Designing a minibinder against a Sphingobacteriaceae lipocalin-like protein

The target, a lipocalin-like protein: MKKTSKLLLLSTILFTISCSKSKDKLVLDEKLTGGRWKLSESLNDPGSGTAKWAPVSANPVYYVSFKDNGQMDGNMYPDYTNYTLKDSVTLSFIKKDKSIQNYRYKIDKGVLSMSPAGPIMCIEACGTRYVKIE

The starting 81-residue minibinder: QAGFLAFRAMPERERRRIRRRRRRILAQPPPEGVRLLRALSPRERRIILDLLRRQLEYYEENPVVNPELYRRIKRFLAAVQ

Predicted complex (target, then binder):
């Protein structure tokens, strides 16, 4: 009886894991490159002067990906093709026409946080957060 | 413009007042919002417009972050013209 119950439990667990794998599989590493950074939250001012991090709609999925060769892609920043690490806390995104937009960034516990760092700047607290997926 | 710098230099109490007025203006249909904007002092009018223009720049670069607010600001600024 116990052996049969354990086998049924294992079969059920395997089915649920399989269903999860068909969606967004989280990758909890600290690397900027490898995988895709899925937009999960944004920092918005609700109009009271107190900004809050809030979930972003999951439909459609928006992401940005950074490659080791300095290329970037994804539907989050479609006009940007390349990036550089300007310094330890700043990414520079580069358009086809060579114009640049900088972002302050931090990766912590598998979360990439970004905020604009010129020429476009926030006037209120603003930002985006991403979780890494395959 | 000087409006953005003036806003950043304000005491927090004054910044809260500017935020409330911006929120009220954006909450209205554009003709009503323009009327509320015009009732402000020239200085506050200039500050709020500068803040909205800079906010629009961010949302033009990041439109998926808050599409409703992006459309609202864009529509309002068009009505001010």
């Amino acid at each position: 009886m116990k052996k049969t119950s354990k086998l049924l439990l294992l079969s059920t667990i395997l089915f649920t894991i399989s269903c999860s794998k068909s969606k967004d599989k989280l990758v909890l590493d600290e690397k900027l490159t490898g995988g895709r950074w899925k937009l999960s939250e944004s920092l918005n001012d609700p109009g009271s002067g107190t900004a809050k991090w809030a979930p972003v709609s999951a439909n459609p999925v928006y992401y940005v990906s950074f490659k080791d060769n300095g290329q970037m892609d994804g539907n989050m920043y479609p006009d940007y093709t390349n990036y550089t690490l300007k310094d330890s806390v700043t990414l520079s995104f580069i358009k086809k026409d060579k114009s640049i937009q900088n972002y302050r960034y931090k990766i912590d516990k598998g979360v990439l946080s970004m905020s604009p760092a010129g020429p476009i700047m926030c006037i209120e607290a603003c930002g985006t957060r991403y979780v890494k997926i395959e | 413009q000087a409006g953005f710098l003036a806003f950043r230099a304000m005491p927090e109490r004054e910044r809260r007042r500017i935020r409330r007025r911006r929120r009220r203006i954006l909450a209205q249909p554009p003709p009503e919002g323009v009327r509320l904007l015009r009732a402000l002092s020239p200085r506050e009018r200039r500050i709020i417009l500068d803040l909205l223009r800079r906010q629009l720049e961010y949302y033009e670069e990041n439109p998926v972050v808050n599409p409703e607010l992006y459309r609202r600001i864009k529509r309002f600024l068009a009505a001010v013209q």

The target's site combines strand residues, including S42, N44, Y62, Y103 and P116, with loops bearing G47, M76, Y77, Y80 and I120 through E124. The binder meets it with helices 1, 2 and 4 and the loop after helix 4. Each trial edits the template, meaning the best design so far. All structures and binding changes here are computed predictions, not observations.

1. What does R23→E + Q55→P + E57→D + Y58→R do? R23 hydrogen-bonds to the target's G47 backbone; in helix 4, Q55 meets target I123, E57 grazes I120, and Y58 lies against P116, C122 and C126. The variant ranks lower, with no reliable placement on the target. Proline may disrupt the helix, and losing the aromatic ring may cost packing, but neither effect is isolated.

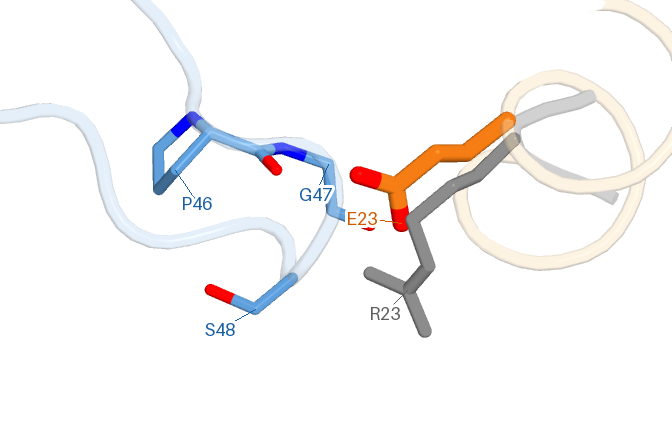
R23→E, laid onto the earlier pose near target P46, G47 and S48, with the old side chain gray, the new orange and target residues blue. Throughout, dashed lines are the polar contacts of just the one model drawn; only those that persist from model to model count as bonds in the text.

2. How does E61→I fare, given that this helix 4 glutamate hydrogen-bonds to target Y80 and touches I120? Predicted binding is about unchanged. Isoleucine contacts target Y77, Q101 and I120, perhaps offsetting the lost bond to Y80 and another from binder N62 to target Y77.

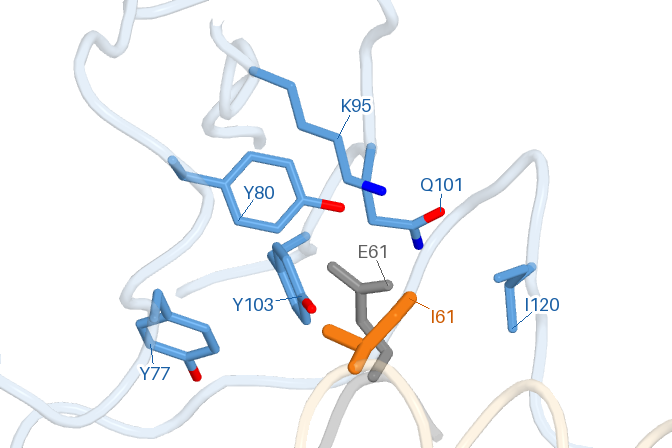
E61→I among target Y77, Y80, Q101 and I120.

3. What about E57→A + E61→Y, replacing both glutamates beside target I120? This is a poorer predicted binder. Its placement is uncertain, so contacts offer no explanation, though tyrosine may be too bulky beside target Y80.

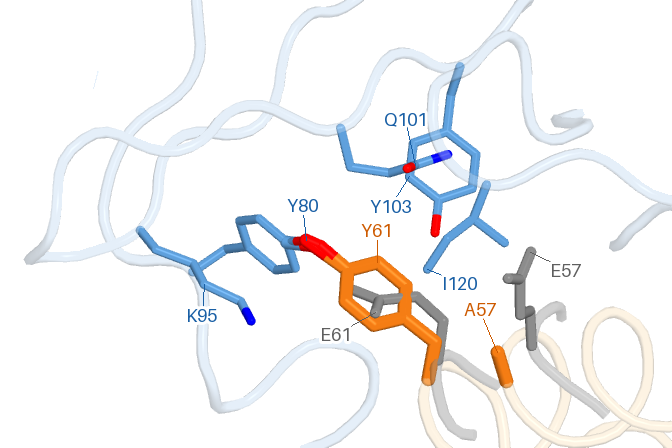
E57→A + E61→Y near target Y80, K95 and I120.

4. Does F4→Y matter, adding a hydroxyl to the helix 1 ring that rests on target I123? The modelled interface improves, and Y4 enters the template. The ring still meets I123, so the contacts leave the gain unexplained.

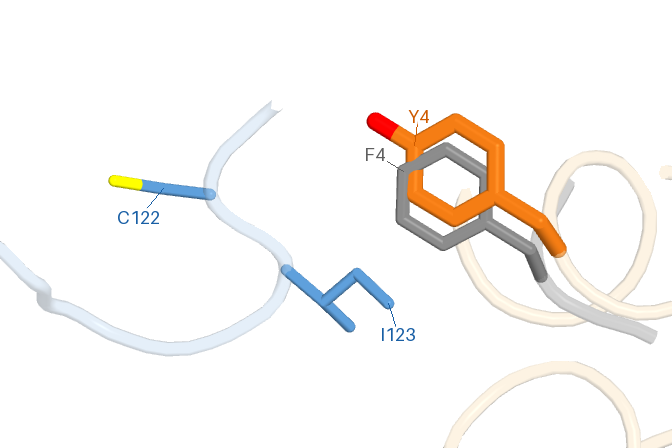
F4→Y beside target C122 and I123.

5. What follows from R23→Q + V65→Y, where R23 bonds to target G47 and loop residue V65 touches target S42? The result is a predicted loss. Q23 meets target S48, while Y65 contacts target M76 and T128 and bonds through its backbone to N44. Binder E61 loses a salt bridge to target K95, and N62 its bond to target Y77, which may outweigh the additions.

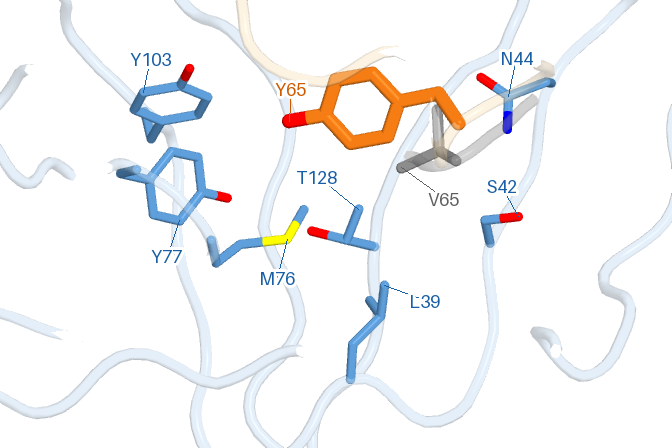
V65→Y among target S42, N44, M76 and T128.

6. Where does R23→Y + R54→V lead, replacing arginines against target G47 and I123, respectively? It ranks higher and becomes the template. Both positions keep their partners, although the hydrogen bond to G47 goes. A flat ring may suit glycine's exposed backbone, and valine a nonpolar isoleucine, but the credit cannot be divided.

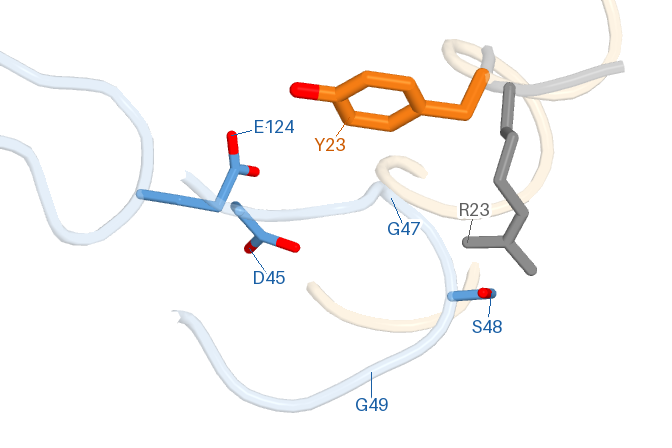
R23→Y near target D45, G47 and S48.

7. What happens with Q55→F, at another helix 4 contact with target I123? The predicted loss is large. Phenylalanine still touches I123, but binder N62 loses its bond to target Y77. The bigger ring may nudge the helix and disturb the following loop.

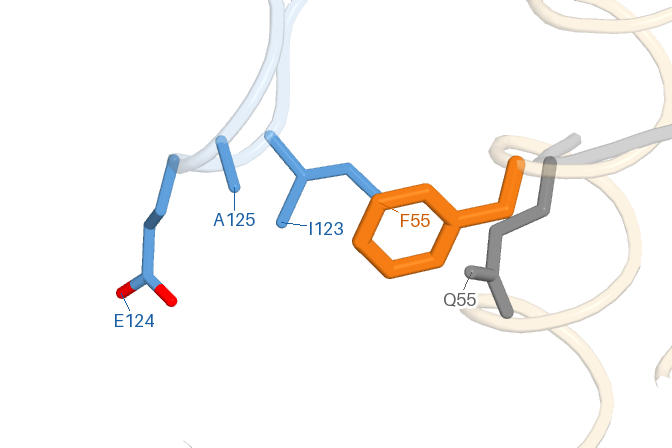
Q55→F beside target I123, E124 and A125.

8. How does the model judge N66→F, at a loop asparagine that hydrogen-bonds to target N44? The variant ranks far lower. The ring lies against target N44 and P46, and packing grows elsewhere, but apparently this cannot replace the polar bond.

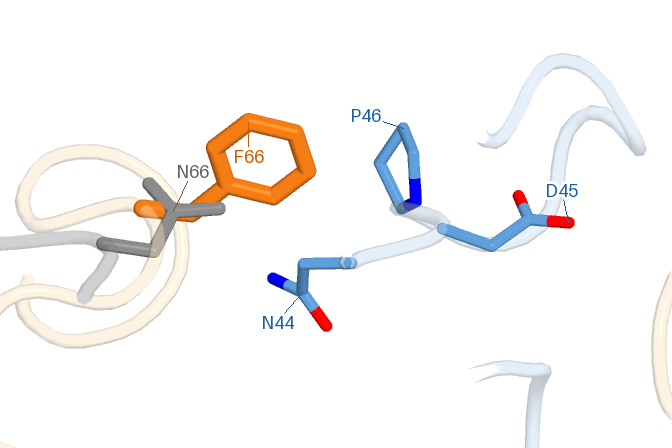
N66→F beside target N44, D45 and P46.

9. What comes of R75→A + A78→E, at helix 5 positions with no lasting target contact? The ranking hardly moves, and the template stays. Binder Y59 gains a hydrogen bond to target N44, but neither new residue engages the target, which probably explains the indifference.

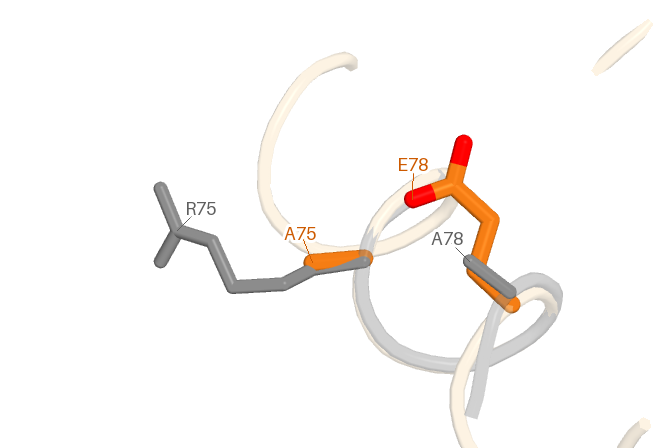
R75→A + A78→E, with no target residue close enough to draw.

10. What does Y59→R + E61→F bring, when Y59 grazes target N44 and E61 engages target Y80, K95 and I120? The modelled interface deteriorates sharply. The binder shifts, neither new residue holds a contact, and N62 loses its bond to target Y77. Removing the polar anchor at 61 may contribute, although isoleucine is tolerated there.

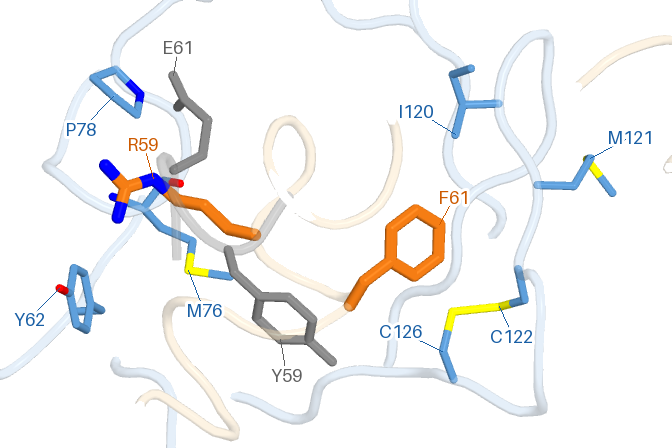
Y59→R + E61→F, with the old binder laid onto the new pose near target Y62, M76 and I120.

11. How about Y4→H + R22→Y + Y58→F + E61→R? Y4 touches target M121 and I123, Y58 covers target P116, I120 and C126, and R22 and E61 form salt bridges with target E124 and K95. This is a much poorer predicted binder. The pose shifts: H4 only skims target P119, Y22 meets I123, and F58 loses C126. R61 pairs with target D79 but sits near positive K95, so repulsion and lost packing may both count.

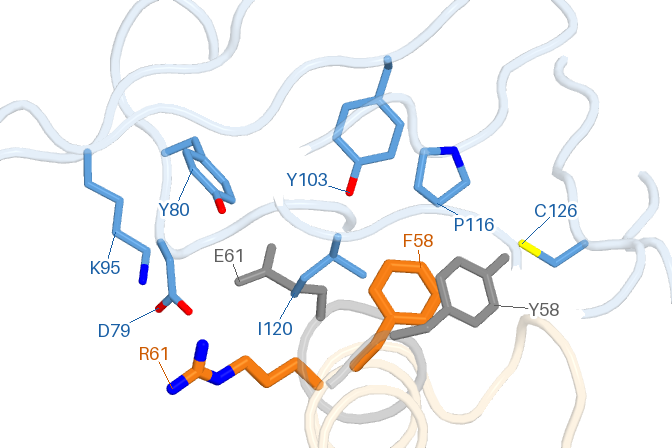
Y58→F + E61→R near target D79, K95, P116 and I120.

12. What results from R8→H + E57→A + E61→N + V64→G? R8 and E57 skim target I123 and I120, E61 bonds to target Y80 and K95, and V64 rests on target Y62 and M76. A predicted gain carries all four into the template. H8, A57 and G64 make only light contact, while N61 keeps the Y80 bond without the salt bridge. Binder Y58 adds contact with target C122, and N62 settles against target Y77 and bonds to Y103. Together, the smaller residues may let this region seat better.

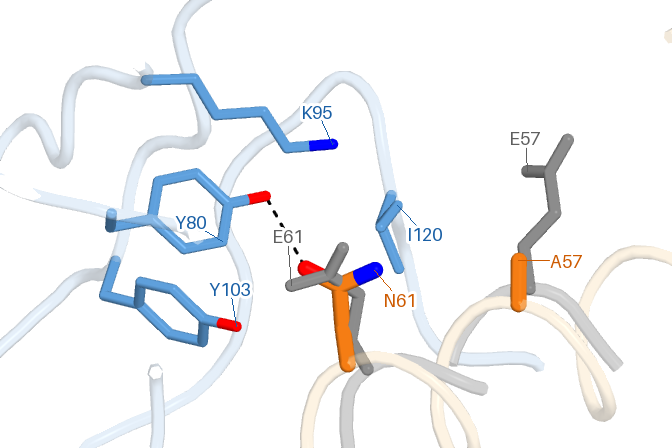
E57→A + E61→N near target Y80, K95, Y103 and I120.

13. What does P63→D do to the loop, whose proline nestles against target Y62 and M76? By the model, binding becomes far less likely. Aspartate hydrogen-bonds to Y62 but leaves M76, and binder N61 loses its bond to target Y80. A charge probably suits this largely nonpolar patch poorly.

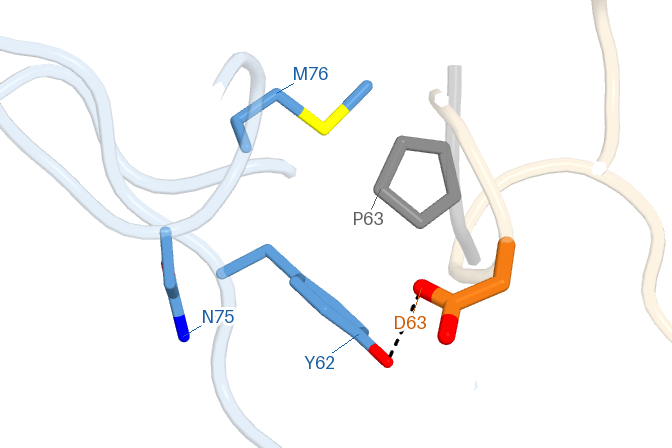
P63→D beside target Y62, N75 and M76.

14. And P63→W, at the same contact with target Y62 and M76? It ranks lower. Tryptophan keeps only Y62, while binder Y58 loses target C122 and V65 loses its backbone bond to target S42. The ring may be too large to fit well.

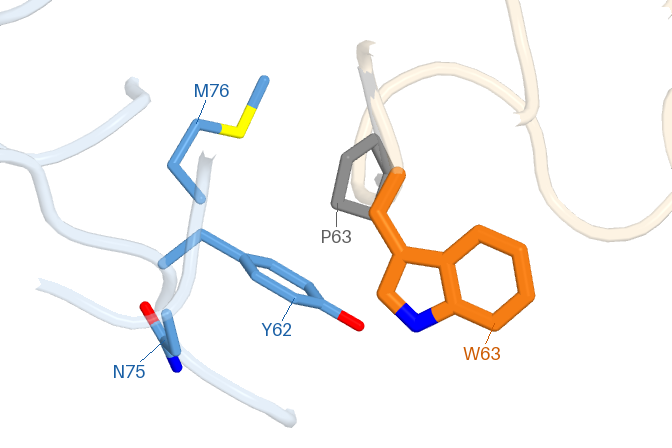
P63→W beside target Y62, N75 and M76.

15. How does P63→I compare on that Y62 and M76 patch of the target? It ranks about level, so proline stays. Isoleucine touches target Y62 and P78. The same C122 and S42 contacts go, but binder H8 gains a bond to the target's I123 backbone, and R19 replaces R22 opposite target E124. A modest nonpolar side chain seems acceptable.

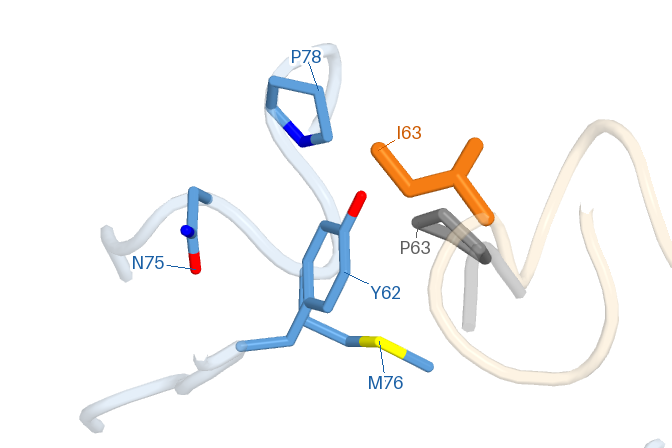
P63→I beside target Y62, M76 and P78.

16. What follows F7→L + Y23→I + Y58→W + N62→K? F7 touches target I123, Y23 meets G47, Y58 spans P116, I120, C122 and C126, and N62 hydrogen-bonds to target Y77 and Y103. The predicted loss is severe, and no dependable pose emerges. Enlarging the well-connected residues at 58 and 62 is a plausible cause, but any of the edits could contribute.

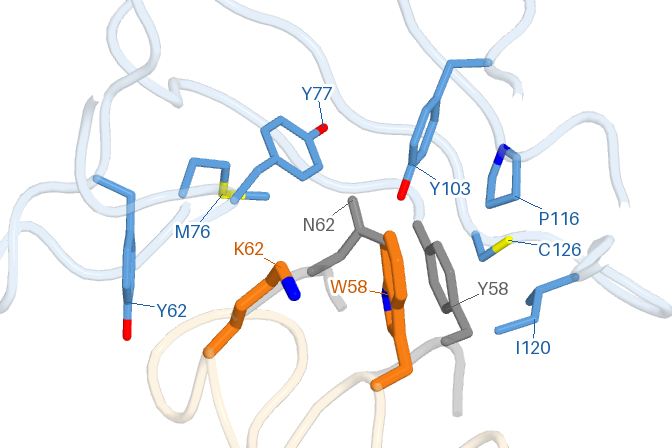
Y58→W + N62→K near target Y77, Y103, P116 and C126.

17. Does R22→S matter, given this helix 2 arginine's salt bridge to target E124? Predicted binding holds roughly steady, and the template is kept. Serine makes no lasting contact, but binder R19 takes up the bridge, probably compensating.

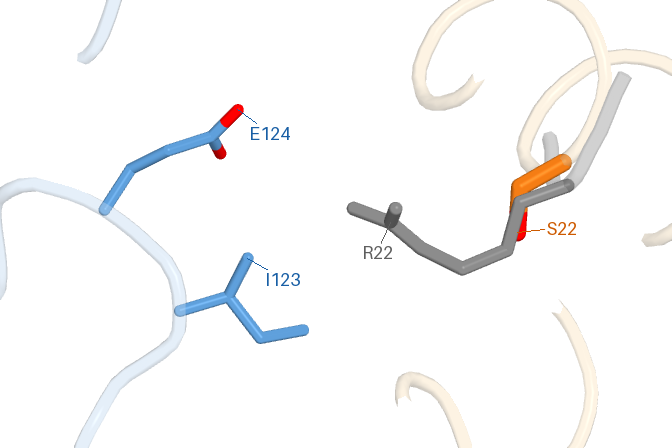
R22→S near target I123 and E124.

18. Where does A57→Y + V65→K lead, when A57 skims target I120 and V65 touches target S42, also bonding to it through the backbone? The modelled interface deteriorates. Y57 hydrogen-bonds to target K95, and K65 to target S42, L43 and N44. However, the binder shifts, V54 leaves target I123, and Y4 and Y58 lose their links to target C122, losses that may outweigh the new bonds.

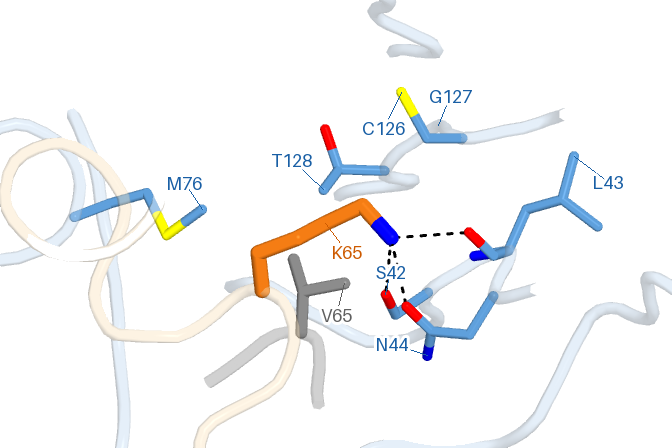
V65→K among target S42, L43, N44, C126 and T128.

The best design is the template from trial 12, a far better predicted binder than the start, with a confidently modelled interface. It carries F4→Y + R8→H + R23→Y + R54→V + E57→A + E61→N + V64→G.

Its sequence: QAGYLAFHAMPERERRRIRRRRYRILAQPPPEGVRLLRALSPRERRIILDLLRVQLAYYENNPGVNPELYRRIKRFLAAVQ

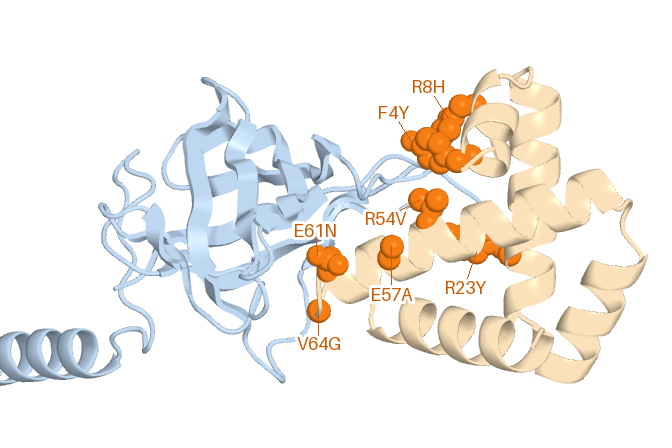
The final complex, with the target pale blue, the binder pale orange and side chains changed from the start as orange spheres.

The predictions favor a binder that surrounds target I123 with aromatic Y4 and F7, aliphatic L51 and V54, and Q55, while Y4 also bonds to the target's C122 backbone. Binder Y58 supplies a ring against target P116, I120, C122 and C126. Helix 2 offers Y23 to target G47 and an arginine, at 22 or 19, to target E124.

They also favor small amides for hydrogen bonding: binder N61 to target Y80, N62 to target Y77 and Y103, and N66 to target N44. In the binder's loop, proline or isoleucine suits 63, and V65 holds target S42. Avoid phenylalanine at 55 or 66 and aspartate or tryptophan at 63. Bulky replacements at 58, 61, 62 and 65 are suspect too, though tested only alongside other edits. Added contacts often bring no predicted gain when they displace established ones.